The target was the molybdate transport system regulatory protein from Betaproteobacteria.

Target sequence: MNRLPATLTAIEREGAITLLEADALGHTVSLTLLVTSFESIWQVGQQVTLAFKDTEVSLAKSLSGRISLRNRFPVTVESIDHGKVLTRVKLHLAGHPLFAVITTRAAHHLDLQAGDRIEALIKANEMAILE

Starting antibody Fv, numbered sequentially along each chain: VH: QVQLVQSGAEVKKPGSSVKVSCKASGYTFTNYAMHWVRQAPGQGLEWIGYILPHNGKTEYNQKFKDKATITADESTNTAYMELSSLRSEDTAVYYCARANGDNSYWGQGTLVTVSS VL: DIQMTQSPSTLSASVGDRVTITCSASSSVASIHWYQQKPGKAPKLLIYTIWRLASGVPARFSGSGSGTEFTLTISSLQPDDFATYYCHQPLGLLLTFGQGTKVEVK

Here is the predicted structure of the unmutated complex.
């Protein structure tokens, strides 16, 4: 589970769906949360911890074109641990550690190496808040 | 549509004060910080501070801590900035702004002119 | 306190030129945004999070950089691009700006 400290910067609500924006280490983050029959207490300026699974982190090298993913972070590859089927990649976002788990075939396809400057991609609906 | 509409231009004498208003519409006022930024003639943008309308919390640029007082009225969706002890170097256009993420919305600006 | 210094302060260019503006930080920063401002108008968000174009911004604008050095590039300057450009460091809810770079007609 990746954890990223953040400050809430915007709140938009439409029915049971709440769209949040946050600043995490100087990067804009978007979250889409389902808030059912319980009222949200989120407020702008609130300090939160953003959480997302390492299996929900996609990696992109030299991505071009348009993509619907809202969260694209510049990361540097620190280390790569190849398993038979799955590869765990240790990353840094502005010095903060993050992890991605991708298939070993995908890691080879991307030709990942330590020191690579790439993007980490996380969908807005795969982000959660830990208070 | 998000709109920020500011009060009109002011001409003030040195030593007086002025209160500039910024009325927000088209969004939930308490869901965003409201910033104030100034620009003196021919100069760059200077951030003054922000307010969180839901609880009245403020943060100021150190340069403006003794000059500006930022407030908000949630019932009217209006932010205010009061400038005290005006001097000629306080002559500037003052903007309110909701600047977050991939969007920013700015008021039209309020010219405050300080002259004797 | 991190200070953002832009260079050049003023740049003379012709339509069609490639224009590059630099924003330097006194120590490492995670991200910057770019604003465009025309005379008599409020600033407009141009680029957020180093390279991402704000809504409606044409593809001739691009951003890059990391650490202490960031750039804004206009690949082929258009008449609408003569303006002043500001870098801005986001950190929490802070809204601090560099001193600006004016792009004017040669």

All structures and binding effects were predicted from computer-generated interfaces, not measured.

The first trial mutated light-chain serine 31 to asparagine. The serine had rested against target Gly26 and His27, hydrogen-bonding to the glycine's backbone. Predicted binding was stronger, and the mutant became the reference, the best design so far. Asparagine kept the same contacts, so the benefit may have been indirect: light-chain Arg52 gained a salt bridge to target Glu119, and heavy-chain Asp102 no longer sat near the like-charged target Glu21.

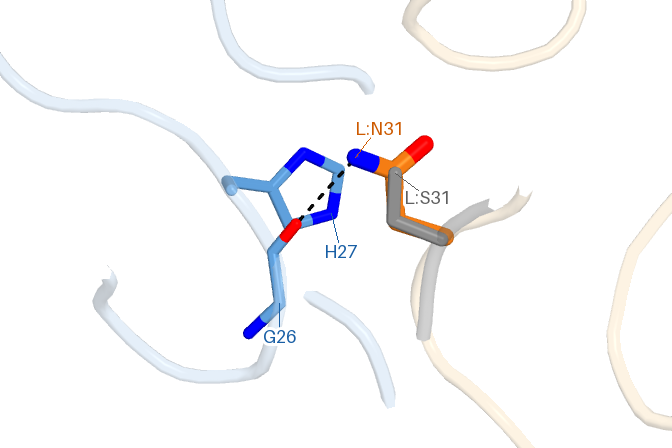
Light-chain serine 31 (gray) to asparagine (orange), with target Gly26 and His27 (blue). Each close-up shows one of several predicted models, with close polar atoms joined by dashes; the text goes by what most predictions agree on, which may be fewer bonds.

Trial 2 changed light-chain arginine 52 to tyrosine. Besides pairing with target Glu119, the arginine had lain against target Arg72. The modelled interaction got weaker. Tyrosine touched both and hydrogen-bonded to Glu119, suggesting that the salt bridge was worth more than relief from charge repulsion.

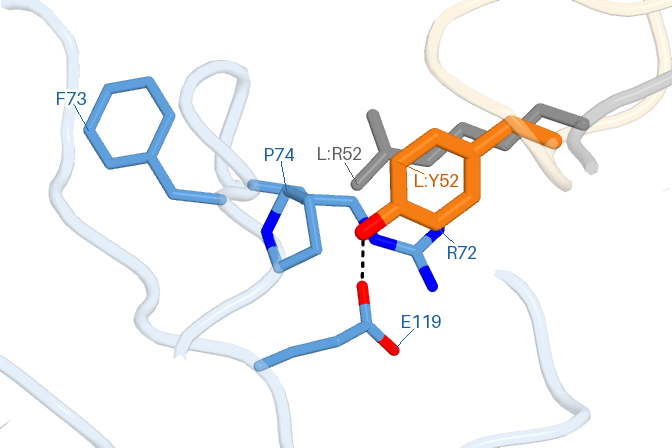
Light-chain arginine 52 to tyrosine, with target Arg72, Phe73, Pro74 and Glu119.

Trial 3 combined heavy-chain asparagine 100 to lysine with light-chain glycine 92 to serine. The asparagine had grazed target Thr9, Ala10 and Glu21, while the glycine's backbone bonded to target Asp23. The pair came out behind in the prediction. Lysine settled against Thr9 and serine added a hydrogen bond to target Thr7, gains that did not explain the setback.

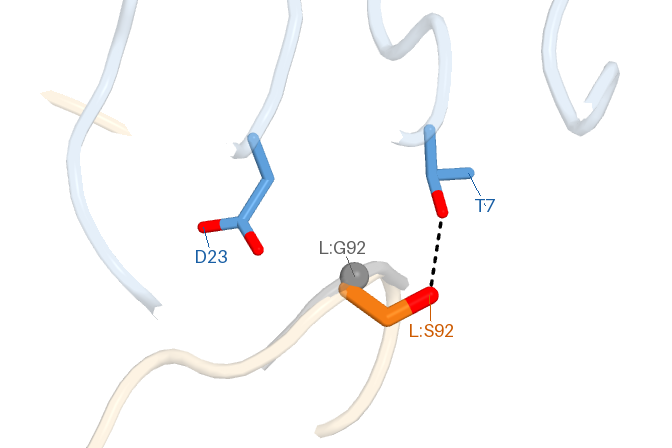
Light-chain glycine 92 to serine, with target Thr7 and Asp23.

Next came light-chain tryptophan 51 to glutamine and leucine 91 to serine, at positions touching target Glu119 and Leu25, respectively. Predicted binding was far weaker. The complex could not be modelled reliably. Losing two large hydrophobic side chains was a plausible cause, but their effects could not be separated.

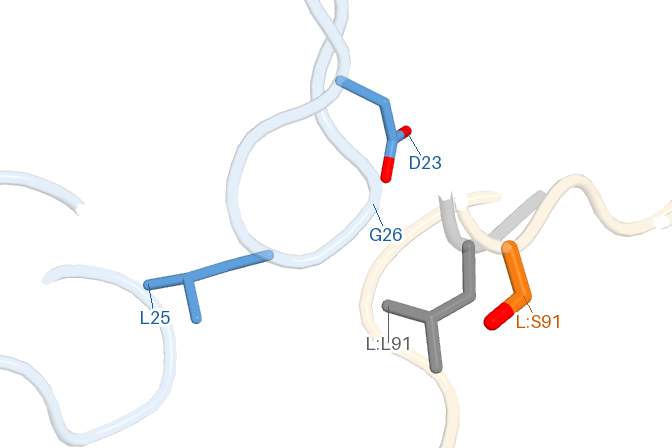
Light-chain leucine 91 to serine, with target Asp23, Leu25 and Gly26.

Trial 5 paired heavy-chain alanine 99 to arginine with light-chain alanine 30 to serine. The former had made no lasting contact; the latter had touched target Leu25 and bonded through its backbone to target His27. The modelled interaction got stronger, and both mutations entered the reference. Serine added hydrogen bonds to His27 and the Leu25 backbone and met target Ala94, while arginine brushed target Thr9, Asp23 and Thr28. Heavy-chain Gly101 and Asp102 also gained bonds to target Glu21 and Thr28, respectively, so a richer polar network probably helped.

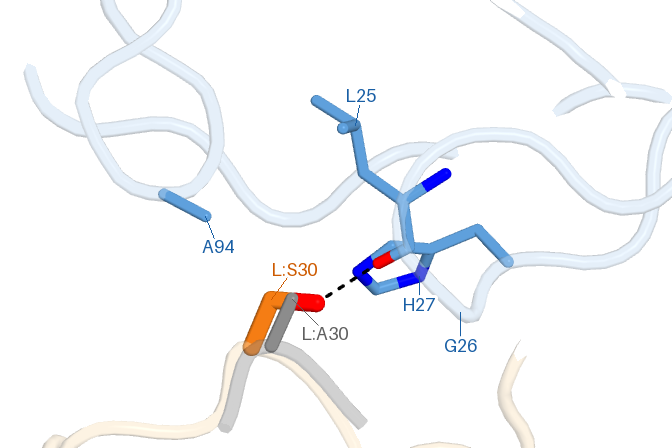
Light-chain alanine 30 to serine, with target Leu25, Gly26, His27 and Ala94.

In trial 6, light-chain glycine 92 to serine returned alongside light-chain leucine 93 to valine. The glycine had bonded to target Asp23, and the leucine had covered target Thr7, Thr9 and Val44. This design fell far behind in the prediction. The Asp23 bond survived, but valine only skimmed Thr9. It was probably too short, although the serine may have shared the blame.

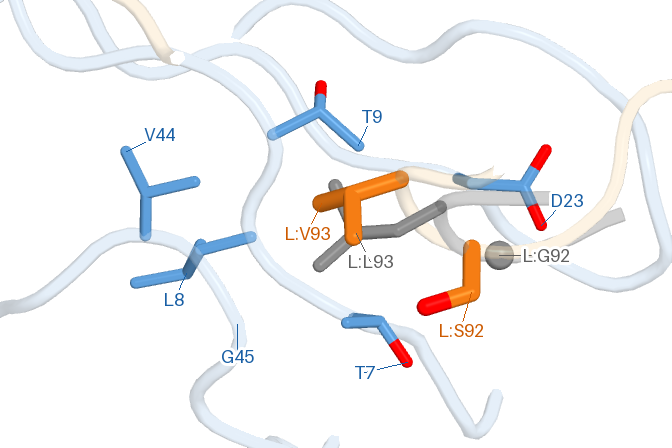
Light-chain leucine 93 to valine and glycine 92 to serine, with target Thr7, Thr9, Asp23 and Val44.

Trial 7 mutated light-chain tryptophan 51 to lysine and leucine 93 to tyrosine. The tryptophan had leaned on target Pro74 and Glu119, the leucine on target Thr7, Thr9 and Val44. The combination was predicted to be strongly deleterious. Tyrosine retained much of the packing and bonded to the backbones of target Leu8 and Gly45, whereas lysine found no stable partner. Loss of the tryptophan's broad ring seemed the likelier cause, though it was not tested alone.

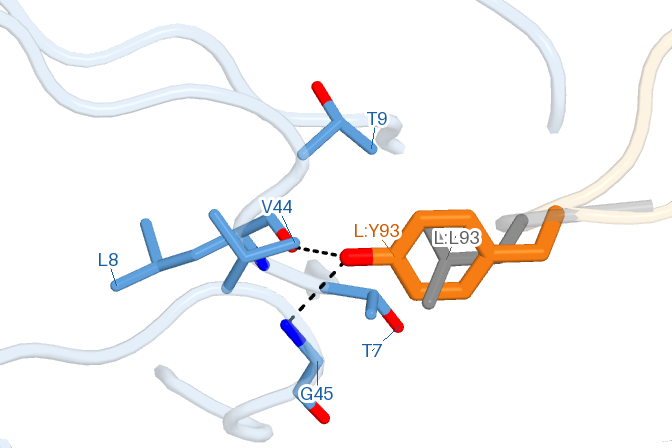
Light-chain leucine 93 to tyrosine, with target Thr7, Leu8, Thr9, Val44 and Gly45.

Trial 8 changed heavy-chain asparagine 103 to aspartate and serine 104 to leucine, CDR-H3 positions without persistent target contacts. The pair came out ahead in the prediction and was carried into the reference. Neither new residue engaged the target, so contacts offered no explanation; an effect on loop shape was one possibility.

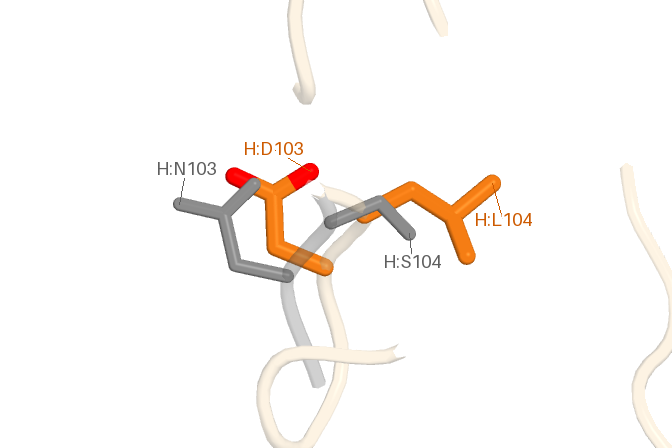
Heavy-chain asparagine 103 to aspartate and serine 104 to leucine, with no target residue near enough to draw.

Trial 9 joined heavy-chain glycine 101 to serine with light-chain leucine 93 to tryptophan. The glycine had lightly touched target Glu21 and Thr28, and the leucine still covered target Thr7, Thr9 and Val44. Predicted binding was about the same, and the reference stood. Serine remained peripheral, while tryptophan kept the leucine's partners and added target Gly45. This patch apparently had room for extra bulk.

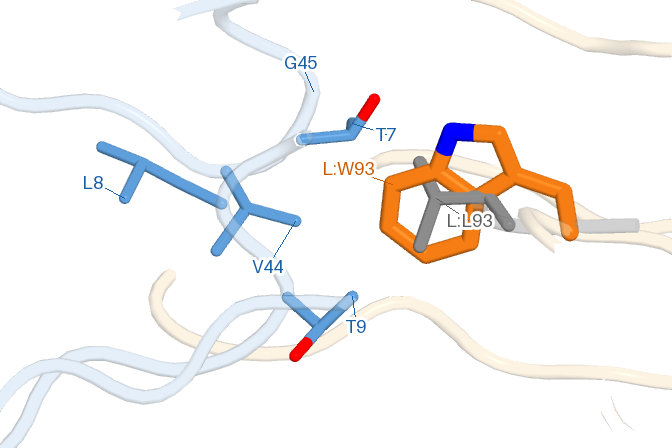
Light-chain leucine 93 to tryptophan, with target Thr7, Leu8, Thr9, Val44 and Gly45.

Light-chain arginine 52 to histidine and proline 90 to leucine followed. The arginine had engaged target Glu119 and the Arg72 backbone; the proline had grazed target Asp23 and Gly26. Together they were predicted to be neutral and were not kept. Histidine hydrogen-bonded to Glu119, and leucine stayed marginal. The salt bridge thus seemed replaceable in this setting, so its loss may not fully explain trial 2.

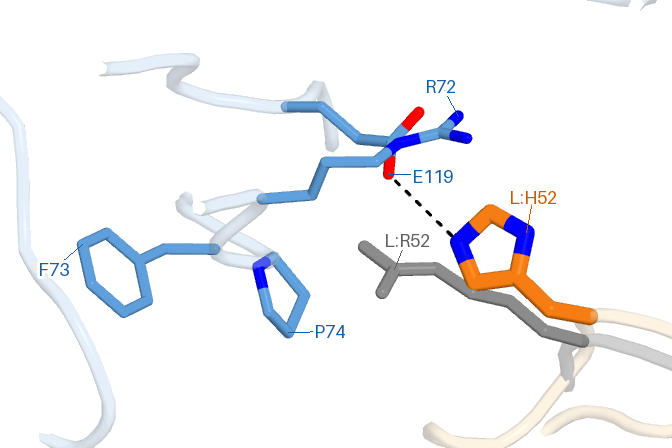
Light-chain arginine 52 to histidine, with target Arg72, Phe73, Pro74 and Glu119.

Trial 11 mutated heavy-chain aspartate 102 to methionine and light-chain asparagine 31 to phenylalanine. These residues had hydrogen-bonded to target Thr28 and the target Gly26 backbone, respectively. The modelled interaction got much weaker. Methionine lay against target His27 and Thr28, and phenylalanine spread over target residues 25 to 27, 93 and 94. Both hydrogen bonds vanished, however, along with two from light-chain Ser30. Added packing apparently could not repay the lost polar contacts.

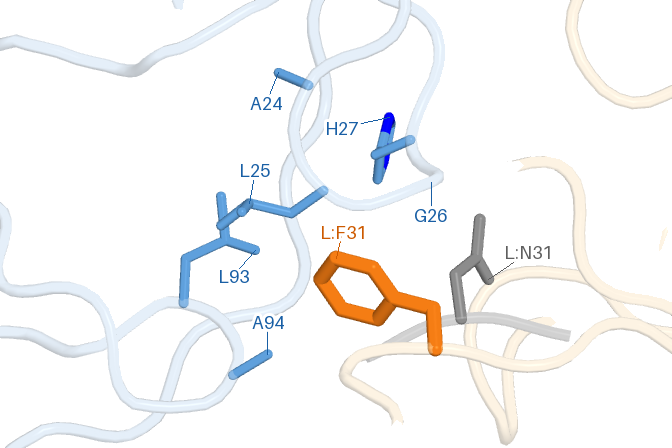
Light-chain asparagine 31 to phenylalanine, with target Leu25, Gly26, His27, Leu93 and Ala94.

Trial 12 changed light-chain alanine 54 to glutamate, at a CDR-L2 position with no regular target partner. Predicted binding hardly moved, and alanine stayed. Glutamate found no partner either, which probably made its charge unimportant.

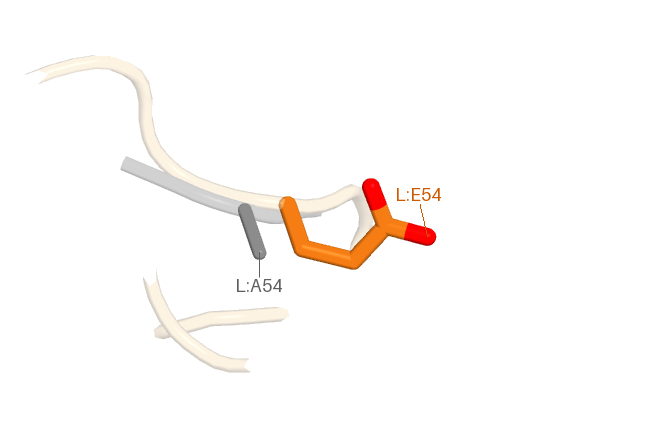
Light-chain alanine 54 to glutamate, with no target residue near enough to draw.

Trial 13, light-chain isoleucine 32 to leucine, altered a CDR-L1 residue that had not engaged the target. It came out level in the prediction and was set aside. Leucine also stayed off the interface, and the similar side chains were presumably interchangeable.

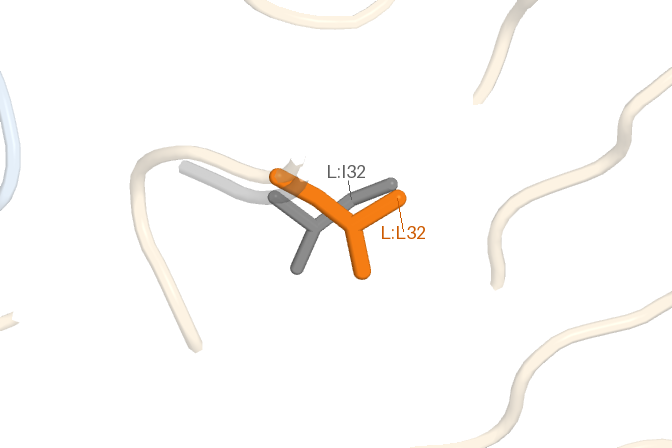
Light-chain isoleucine 32 to leucine, with no target residue near enough to draw.

In trial 14, light-chain leucine 91 to tyrosine replaced a residue resting on target Leu25. The mutation was predicted to be neutral, leaving the reference unchanged. Tyrosine made the same contact, suggesting that either an aliphatic or an aromatic surface sufficed.

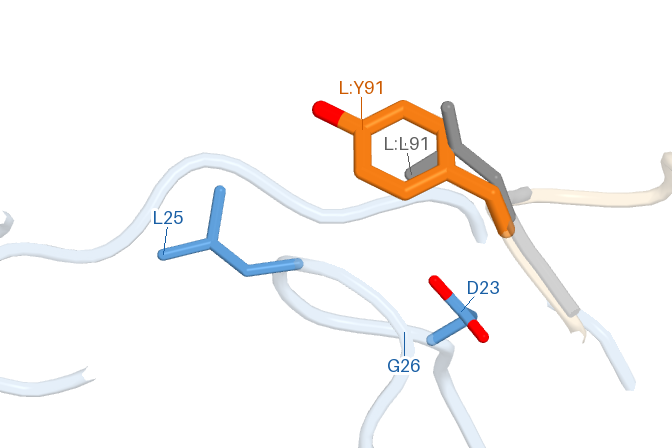
Light-chain leucine 91 to tyrosine, with target Asp23, Leu25 and Gly26.

Trial 15 mutated heavy-chain leucine 52 to phenylalanine and glycine 101 to glutamine. The leucine had contacted target Val44, while the glycine had skirted target Glu21 and Thr28. Predicted binding was weaker. Phenylalanine additionally reached target Gln43, and glutamine bonded to target Thr28 and Arg70. Yet heavy-chain His54 lost its packing against Gln43, and light-chain Arg52 its bond to target Arg72, so the larger residues may have displaced existing contacts.

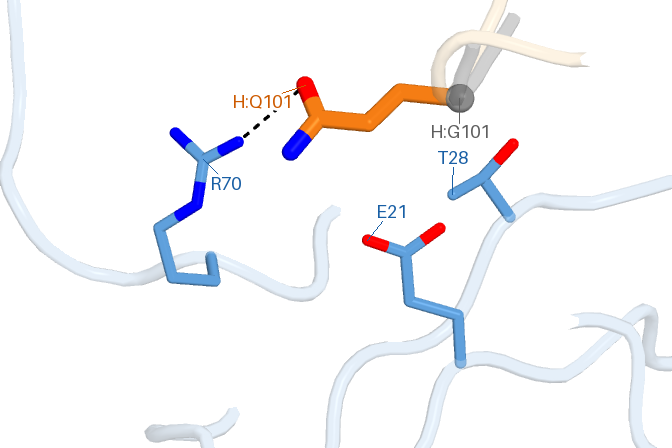
Heavy-chain glycine 101 to glutamine, with target Glu21, Thr28 and Arg70.

Trial 16 combined heavy-chain tyrosine 32 to threonine with light-chain serine 30 to valine. The tyrosine had covered target Ala10 and Glu12, hydrogen-bonding to the latter; the serine had bonded to target Leu25 and His27. The pair came out behind in the prediction. Threonine bonded to the target Thr9 backbone but lost Glu12, and valine traded hydrogen bonds for packing. Either loss could have been responsible.

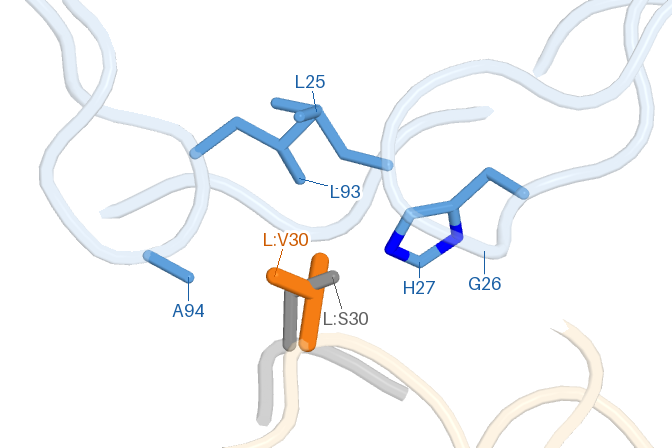
Light-chain serine 30 to valine, with target Leu25, Gly26, His27, Leu93 and Ala94.

The best design was the reference from trial 8, with far stronger predicted binding than the start. It carried light-chain alanine 30 to serine and serine 31 to asparagine, plus heavy-chain alanine 99 to arginine, asparagine 103 to aspartate and serine 104 to leucine.

Final sequence: VH: QVQLVQSGAEVKKPGSSVKVSCKASGYTFTNYAMHWVRQAPGQGLEWIGYILPHNGKTEYNQKFKDKATITADESTNTAYMELSSLRSEDTAVYYCARRNGDDLYWGQGTLVTVSS VL: DIQMTQSPSTLSASVGDRVTITCSASSSVSNIHWYQQKPGKAPKLLIYTIWRLASGVPARFSGSGSGTEFTLTISSLQPDDFATYYCHQPLGLLLTFGQGTKVEVK

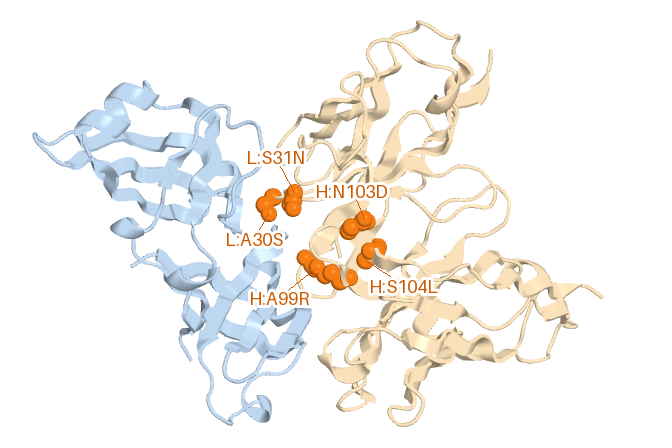
The final complex, with the target pale blue, the binder pale orange and the mutated side chains as orange spheres.

Along target residues 23 to 28, the predictions favored polar partners. Light-chain Ser30 and Asn31 hydrogen-bonded to the target backbone, and light-chain Gly92 to target Asp23. In the final model, heavy-chain Arg99 formed a salt bridge with that aspartate and joined heavy-chain Asp102 in bonding to target Thr28. Heavy-chain Asp103 and Leu104 were favored as a pair without direct contact.

Around this network, the predictions favored substantial hydrophobic side chains: tryptophan at light-chain 51 against target Pro74, leucine or tyrosine at light-chain 91 against target Leu25, and leucine, or perhaps tryptophan, at light-chain 93 over target Thr7, Thr9 and Val44. Target Glu119 suited arginine, or possibly histidine, at light-chain 52 better than tyrosine. Heavy-chain Asn31 and Tyr32 held the target strand from Ala10 to Glu12, while heavy-chain Leu52 and His54 covered target Gln43 and Val44.

The changes to avoid, inferred from paired mutations, were replacing hydrogen-bonding residues with hydrophobic ones, shrinking the large packing residues, putting serine at light-chain 92, and adding bulk that cost existing contacts. More contacts alone did not ensure stronger predicted binding.